Student: The target is a bacterial DUF5615 domain-containing protein: MKILVDVGVSKMVEEWLARQRFDVKAVRDLNPSMADFDILALAVTEERLVITMDKDFGEMIVRSGLPHAGVLLLRLEDATSAEKVVVVQHIFASYLDVLPGHYCVYQRGRLRVRGLPGSAN

The starting minibinder is: NIPDVALLTPAERAQYGRKEMVRLWDALRAEHPEELARMGPVERMQFFMRFLPYKLAEEAAAQ

This is the structural model for those sequences.
């Protein structure tokens, strides 16, 4: 799986993902001031799941019908970097096959996937 | 059919925020709906990148 990690997530999340067998790019390492268009264009052209905590960015992509290769929006209240790593570990262990090509929101212990019928999880 | 024009540079793209990106995407969807319907995500992004300079030049000429 190819992944693009947005600046606002956490370096610890970036490092944990890199230690797995994933192909990881971090916006922090490429250009921390990268324009939103260029973040999305990179993710789409390289077929990367975007991991972000920016609600407005994630919702803009989905509501406008912009192309994407998958978006994981983490909506976490006051999470430390270590807590963010635990959440990402859980999501990847439990829902890895769902993430590509889908808009997913993790909030309050639940992963929601846009467009899946009957999704209560 | 979008003319083959030079793509925007990263500096030129940085001038456009989320609202402008959505507006230009909506214009593409309105003007070329059948072309987009035949495309996957990668092709749609490539098409959008070619559309941007064309649409912006058209808007500048209309001022």
């Amino acid at each position: 799986m190819k992944i693009l990690v947005d600046v606002g997530v956490s370096k610890m999340v970036e490092e944990w993902l890199a230690r797995q067998r994933f192909d990881v790019k971090a916006v922090r390492d490429l250009n921390p001031s990268m324009a939103d268009f260029d973040i999305l264009a990179l993710a789409v052209t390289e077929e990367r799941l975007v991991i972000t905590m920016d609600k407005d960015f994630g919702e803009m992509i989905v509501r406008s019908g912009l192309p994407h290769a998958g978006v994981l929006l983490l909506r976490l209240e006051d999470a430390t970097s270590a807590e963010k790593v635990v959440v990402v570990q859980h999501i990847f262990a439990s829902y890895l096959d769902v993430l590509p090509g889908h808009y997913c929101v993790y909030q309050r212990g639940r992963l929601r996937v846009r467009g899946l019928p009957g999704s209560a999880n | 059919n979008i003319p083959d024009v030079a793509l925007l540079t990263p500096a030129e793209r940085a001038q456009y925020g989320r609202k402008e990106m959505v507006r230009l995407w909506d214009a593409l969807r309105a003007e070329h709906p059948e072309e987009l319907a035949r495309m996957g995500p990668v092709e749609r992004m490539q098409f959008f990148m070619r559309f941007l300079p064309y649409k912006l030049a058209e808007e500048a000429a209309a001022q």

Tutor: Nothing here is measured; all structures and effects on binding are a model's predictions.

Student: What is your best estimate: does A14K+M21L+R44K in the binder strengthen, weaken or preserve binding?

Tutor: Preserves it, by this estimate. Binder L21 lies against target F37 and M60 as methionine does, and K44 keeps the contact with target P67. Binder K14 adds hydrogen bonding to target S33 without evident net benefit. The starting design remains the current lead.

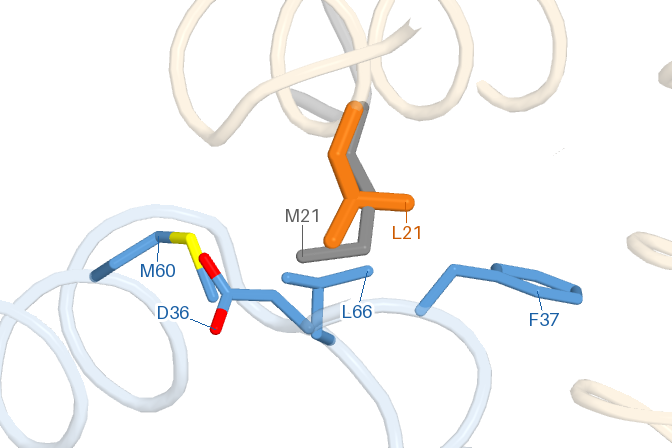
Binder substitution M21L is shown with the old side chain gray, the new one orange, and target D36, F37, M60 and L66 blue. Only one of the repeated predictions is pictured each time, with dashes for its possible hydrogen bonds; the discussion ignores those that don't recur across predictions.

Student: Is W25F+P33G+R44T a stronger binder than the current lead?

Tutor: No, it is predicted to be about equivalent, so the lead stays. Binder F25 loses tryptophan's hydrogen bonds to the backbone of target S64 and G65 but still covers target G65, L66 and P67. Binder T44 also meets that proline, while position 33 has no lasting contact. Aromatic packing may matter more here than the hydrogen bonds.

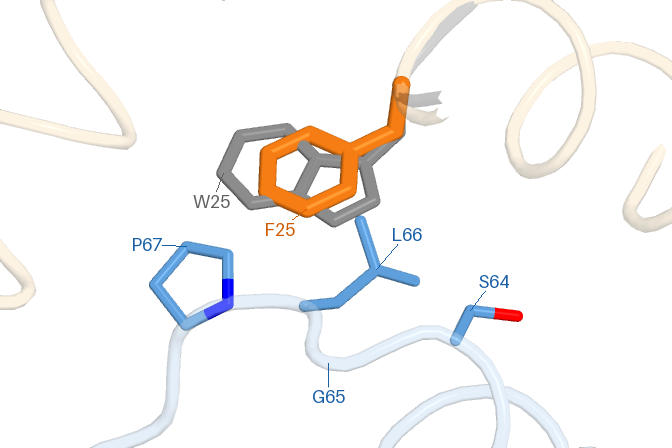
Binder W25F is shown beside target S64, G65, L66 and P67.

Student: Does T9S+R18K make this a weaker binder?

Tutor: Yes, far weaker in the prediction, with no reliable bound arrangement. In the lead, binder T9 has no steady contact, whereas R18 forms salt bridges with target D36 and D54 and rests against target F57 and M60. Lysine keeps the charge but may not span both aspartates as arginine's broad guanidinium group does.

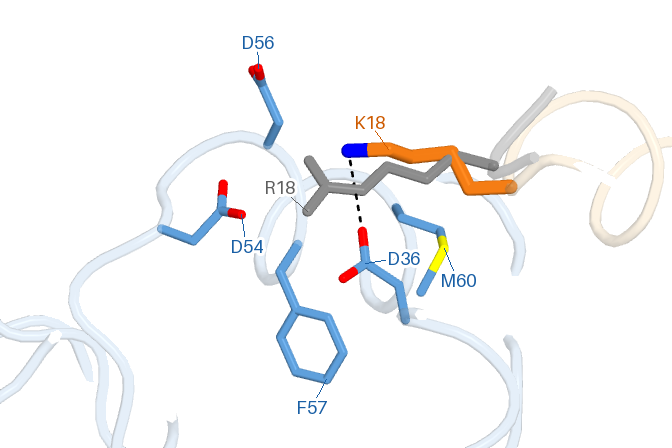
Binder R18K is shown among target D36, D54, D56, F57 and M60.

Student: Is M21L+W25Y+P41R likely to hurt the interaction?

Tutor: Yes, it is expected to hurt badly. The binder cannot be placed with confidence, so no new contacts explain why. M21L is tolerated in the first design, which casts suspicion on W25Y, on replacing binder P41 near target V44, P67 and H68, or on the combination.

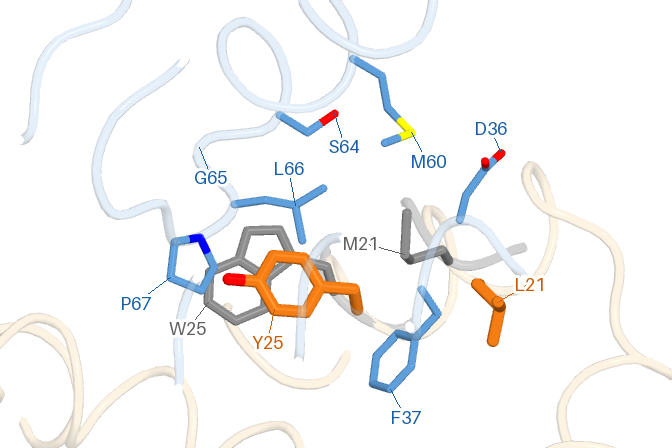
Binder W25Y+M21L is overlaid on the lead's pose, near target F37, M60 and S64 through P67.

Student: In what direction, if any, would T9S+L52V move binding?

Tutor: Upward, by prediction, and this becomes the current lead. The smaller binder V52 still touches target F37, and S9 has no steady partner. Binder M49 gains target A41, while binder R13 loses target F37 and its salt bridge to target D38, and binder M45 also leaves that phenylalanine. The helices may settle differently, but the contacts do not clearly explain the gain.

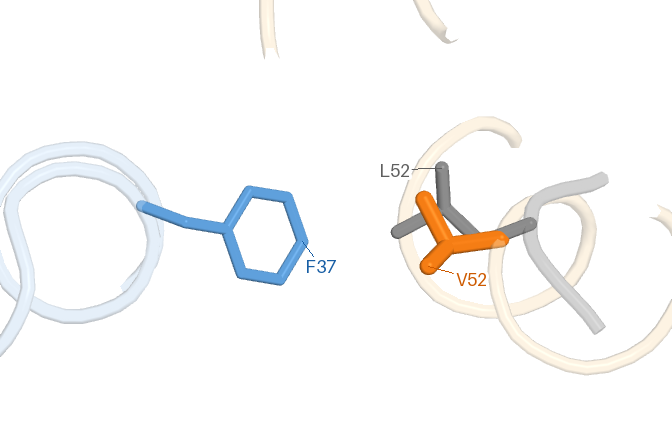
Binder L52V is shown next to target F37.

Student: What's the likely effect of R18V+V22S on this new lead?

Tutor: A large predicted loss, with no dependable placement. Valine cannot make binder R18's salt bridges to target D36 and D54, and polar serine probably replaces binder V22 poorly against target M60 and S64. Either could contribute.

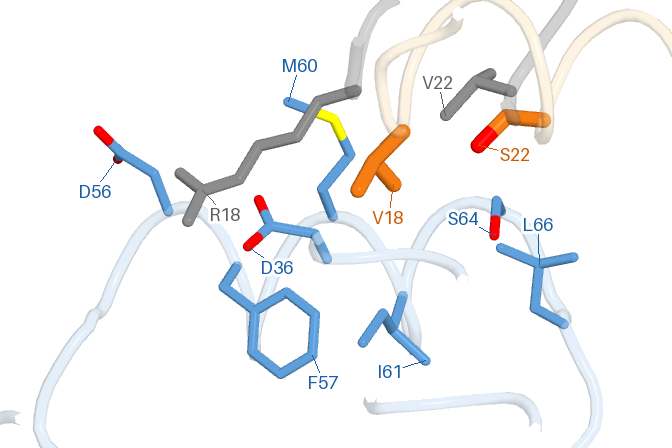
Binder R18V+V22S is shown with target residues including D36, F57, M60 and S64.

Student: Would you estimate that M21Y+R44L strengthens, weakens or preserves binding?

Tutor: Weakens it greatly, by this estimate. Binder M21 fits against target D36, F37 and M60, but tyrosine keeps only F37, and binder L44 merely grazes target P67. Binder R13 regains its salt bridge, yet M49 loses target A41 and V52 loses target F37. A rigid ring may fit poorly at position 21.

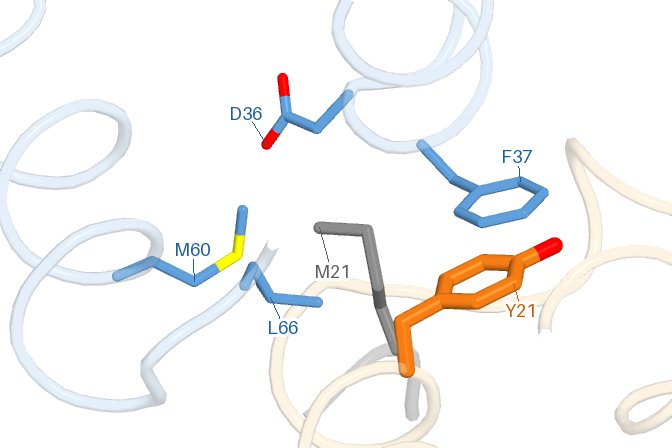
Binder M21Y is shown among target D36, F37, M60 and L66.

Student: Is A14K+G17E+R38G a stronger binder than the current lead?

Tutor: Yes, it is modelled as stronger and takes the lead, retaining T9S+L52V. Binder K14 brushes target D36 and D54, E17 just reaches target A35, and binder G38 makes no lasting contact. A positive charge near the aspartates might help, but these faint contacts cannot single out a cause.

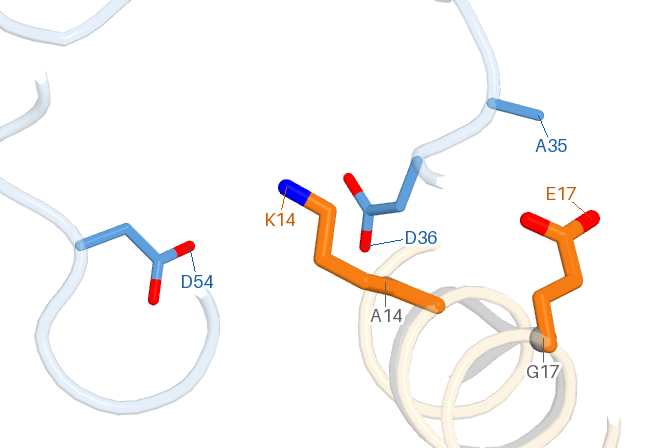
Binder A14K+G17E is shown near target A35, D36 and D54.

Student: Does M21I+W25Y+P41Y weaken binding?

Tutor: No, predicted binding is about unchanged, and the lead stays. Binder I21 keeps methionine's partners and adds target L66. Binder Y25 loses the backbone hydrogen bonds but still covers target G65 through P67. Binder Y41 spreads over target V44, E47, P67, H68 and A69, hydrogen bonding to E47. Any gain may be offset by binder E17 approaching the like-charged target D36.

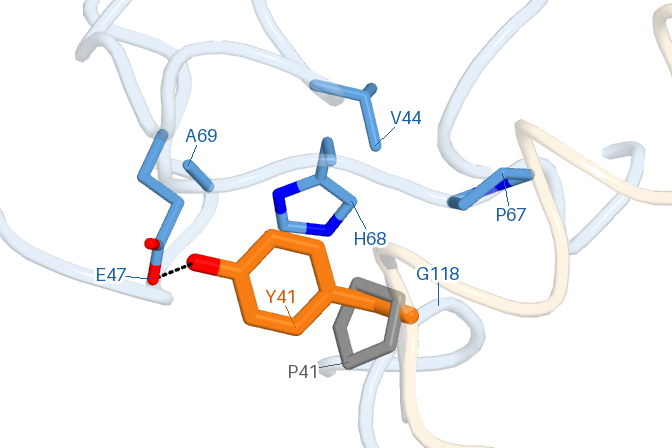
Binder P41Y is shown with target V44, E47, P67, H68 and A69.

Student: Could you tell me whether Q15Y+V42Q+V52M is likely to hurt?

Tutor: Yes, severely, according to the model. Binder Q42 keeps target E47 and adds target V44 and a hydrogen bond to the backbone of target T45. Binder M52 still meets target F37, and Y15 has no steady partner. Binder M49 loses target A41, but the contacts leave so large a drop unexplained.

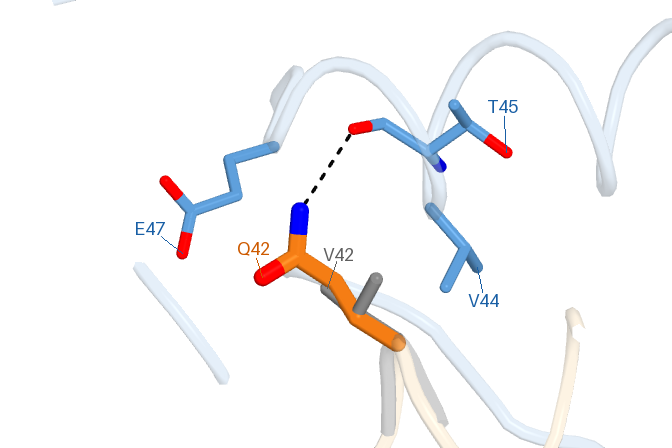
Binder V42Q is shown beside target V44, T45 and E47.

Student: Which way, if any, would R44Y+M45V+V52A move binding?

Tutor: Sharply downward in the prediction, leaving no trustworthy complex. In the lead, binder M45 reaches across target L40, A41, V44 and P67, and binder V52 meets target F37. Shortening both may strip away hydrophobic packing, although the tyrosine at binder position 44 could also contribute.

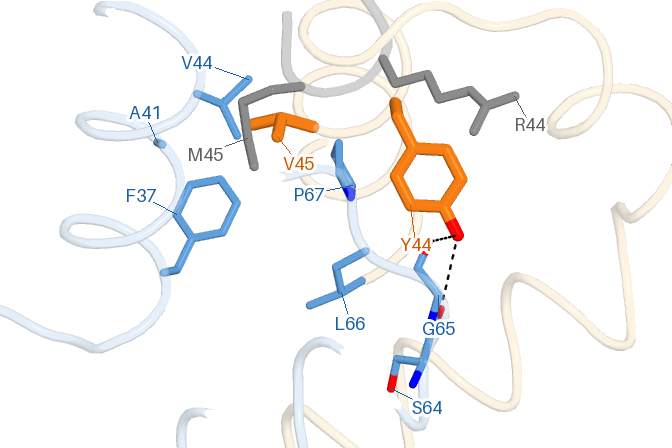
Binder M45V+R44Y is shown with target residues including F37, A41, V44 and P67.

Student: What effect would you expect from Q46Y+F48L?

Tutor: A large computed loss, and the binder's placement is uncertain. In the lead, binder F48 sits against target F37 and L66, while Q46 only skims target T45. Losing the aromatic ring is a plausible cause, though the added tyrosine cannot be excluded.

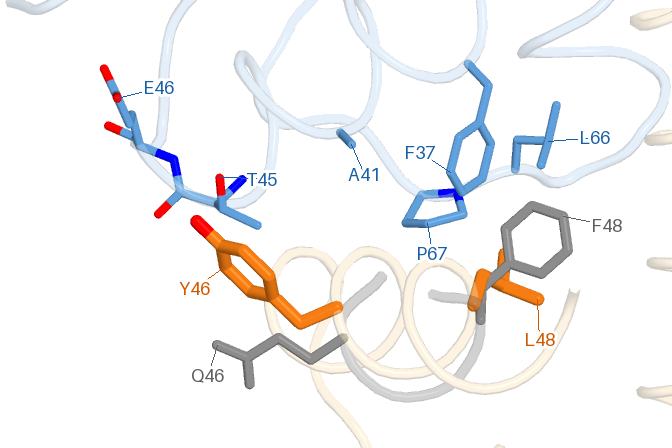
Binder F48L+Q46Y is overlaid on the lead's pose, near target F37, A41, T45 and L66.

Student: By your estimate, does I2P+R44Q+V52L strengthen, weaken or preserve binding?

Tutor: Preserves it, as modelled, so the lead is unchanged. Binder Q44 keeps target P67, L52 keeps target F37, and binder P2 has no steady contact. Restoring leucine carries no evident cost in this combination, which cautions against crediting the earlier gain to L52V alone.

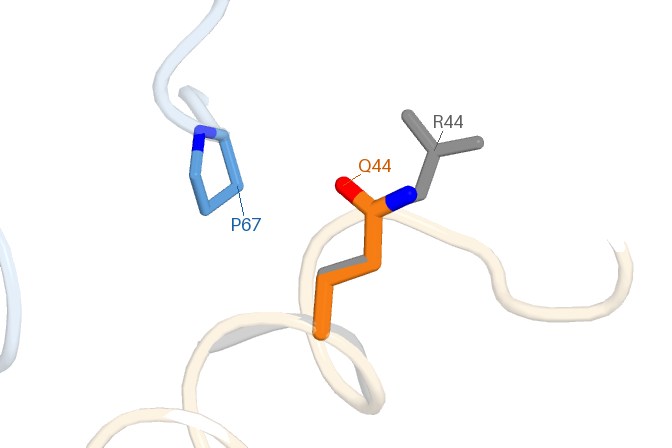
Binder R44Q is shown next to target P67.

Student: Does R44V+M45I bind more strongly than the current lead?

Tutor: No, it is predicted to be weaker. The new valine still meets target P67, and binder I45 retains target L40, A41, V44 and P67. However, binder W25 loses its hydrogen bond to target G65, and binder V42 leaves target E47. Adjacent side chains that branch near the backbone may shift the helix's fit.

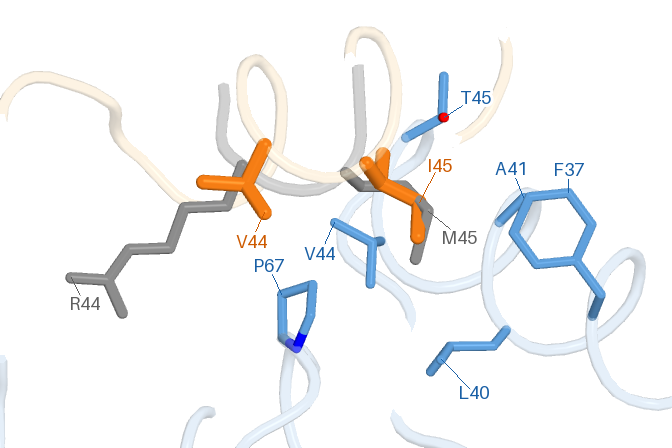
Binder M45I+R44V is shown with target residues including L40, A41, V44 and P67.

Student: Does E17Y+W25I+R44S make the binder weaker?

Tutor: Yes, much weaker by prediction. Binder I25 touches only target L66, giving up tryptophan's hydrogen bonds and broad coverage of that loop. Binder S44 scarcely reaches target P67, and Y17 has no lasting contact. New hydrogen bonds from binder Q15 and R29 do not compensate. The target loop seems to prefer a flat ring.

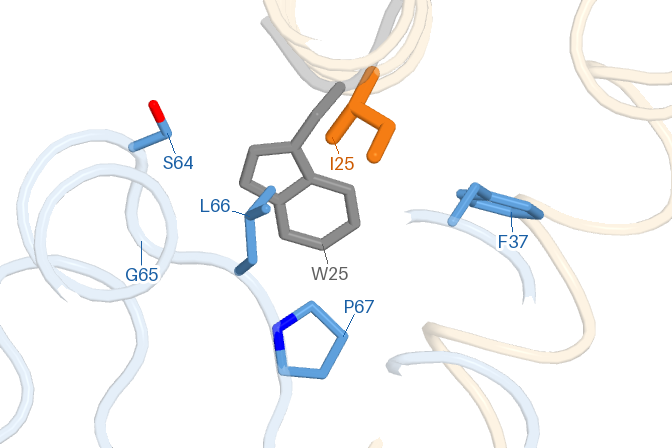
Binder W25I is shown with target F37 and S64 through P67.

Student: Is R44M+F48I likely to harm the interaction?

Tutor: Yes, the expected harm is large. Binder M44 keeps target P67. Binder I48 retains target F37 but trades target L66 for P67, which binder W25 no longer touches. Since position 44 accepts several replacements, losing binder F48 is the likelier cause.

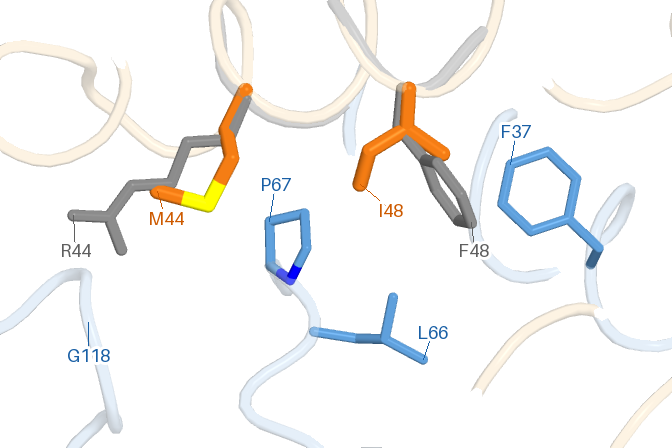
Binder F48I+R44M is shown near target F37, L66 and P67.

Student: In what direction, if any, does M21L+R44K shift binding?

Tutor: Predicted binding stays about where it is, and the lead holds. Binder L21 keeps target F37 and M60 while exchanging D36 for L66, and binder K44 keeps target P67. Binder V52 loses target F37 without evident cost. Both substitutions apparently conserve enough of the original chemistry.

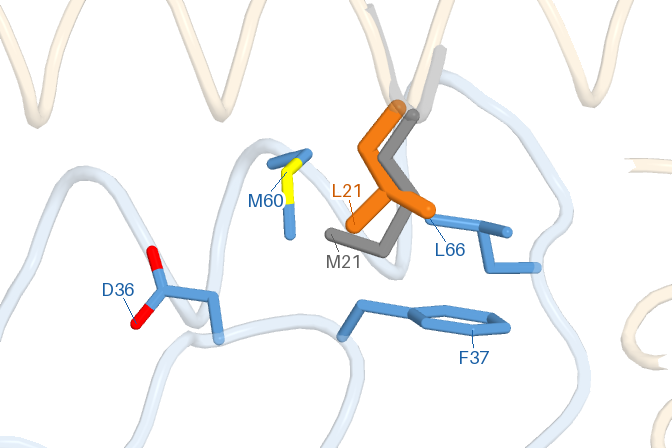
Binder M21L is shown among target D36, F37, M60 and L66.

Student: What's the likely effect of K14R+V22L+V42S?

Tutor: A large loss in modelled binding. Binder R14 gains salt bridges to target D36 and D54, but binder R18 loses its packing against target D36 and F57. Binder L22 keeps target M60 but loses S64, binder S42 gives up target E47, and binder W25 loses its hydrogen bond to target G65. The new arginine may crowd its neighbor, or the valine replacements may spoil the fit.

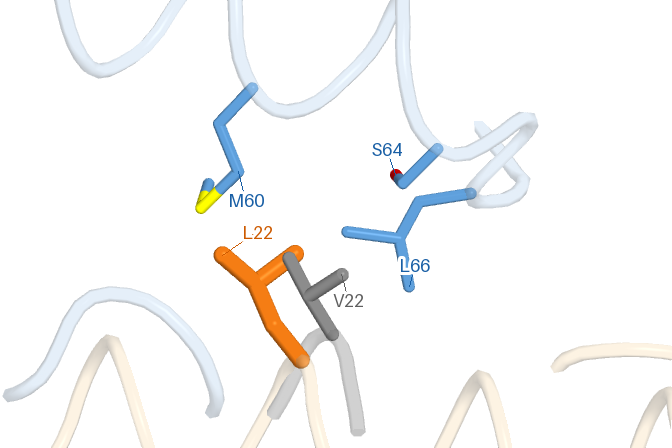
Binder V22L is shown beside target M60, S64 and L66.

Student: Which design is best overall?

Tutor: The one carrying T9S+A14K+G17E+R38G+L52V, predicted to bind far better than the start, with a confidently modelled interface: NIPDVALLSPAERKQYERKEMVRLWDALRAEHPEELAGMGPVERMQFFMRFVPYKLAEEAAAQ

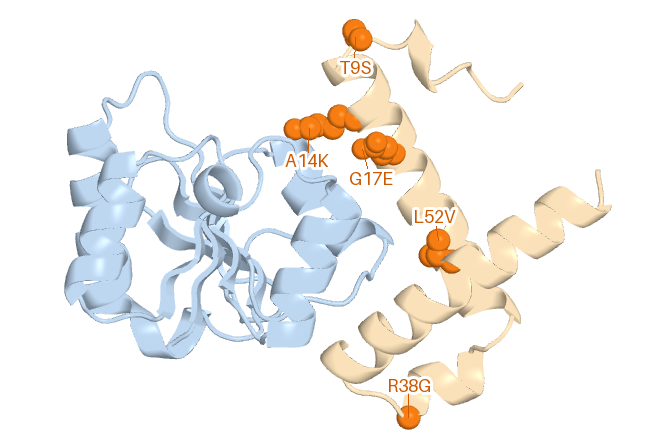
The final complex shows the target in pale blue and the binder in pale orange, with side chains that differ from the start as orange spheres.

Student: What does this target want from a binder?

Tutor: The predictions favor hydrophobic packing around target F37, M60, L66 and P67, with binder R18 bridging target D36 and D54. On the binder's first helix, they favor methionine, leucine or isoleucine at 21, valine at 22, and an aromatic ring at 25 against the target's S64 to P67 loop. On its third helix, they favor keeping V42, M45, F48 and M49, with valine or leucine at 52. Binder position 44 accepts arginine, lysine, glutamine or threonine.

The predicted gains come from changes around this core, and extra hydrogen bonds or salt bridges are no guarantee of improvement. Because substitutions come in groups, individual preferences remain inferences. Still, the predictions argue against replacing binder R18 or F48, putting tyrosine at 21, removing the ring at 25, or using valine or isoleucine at 45.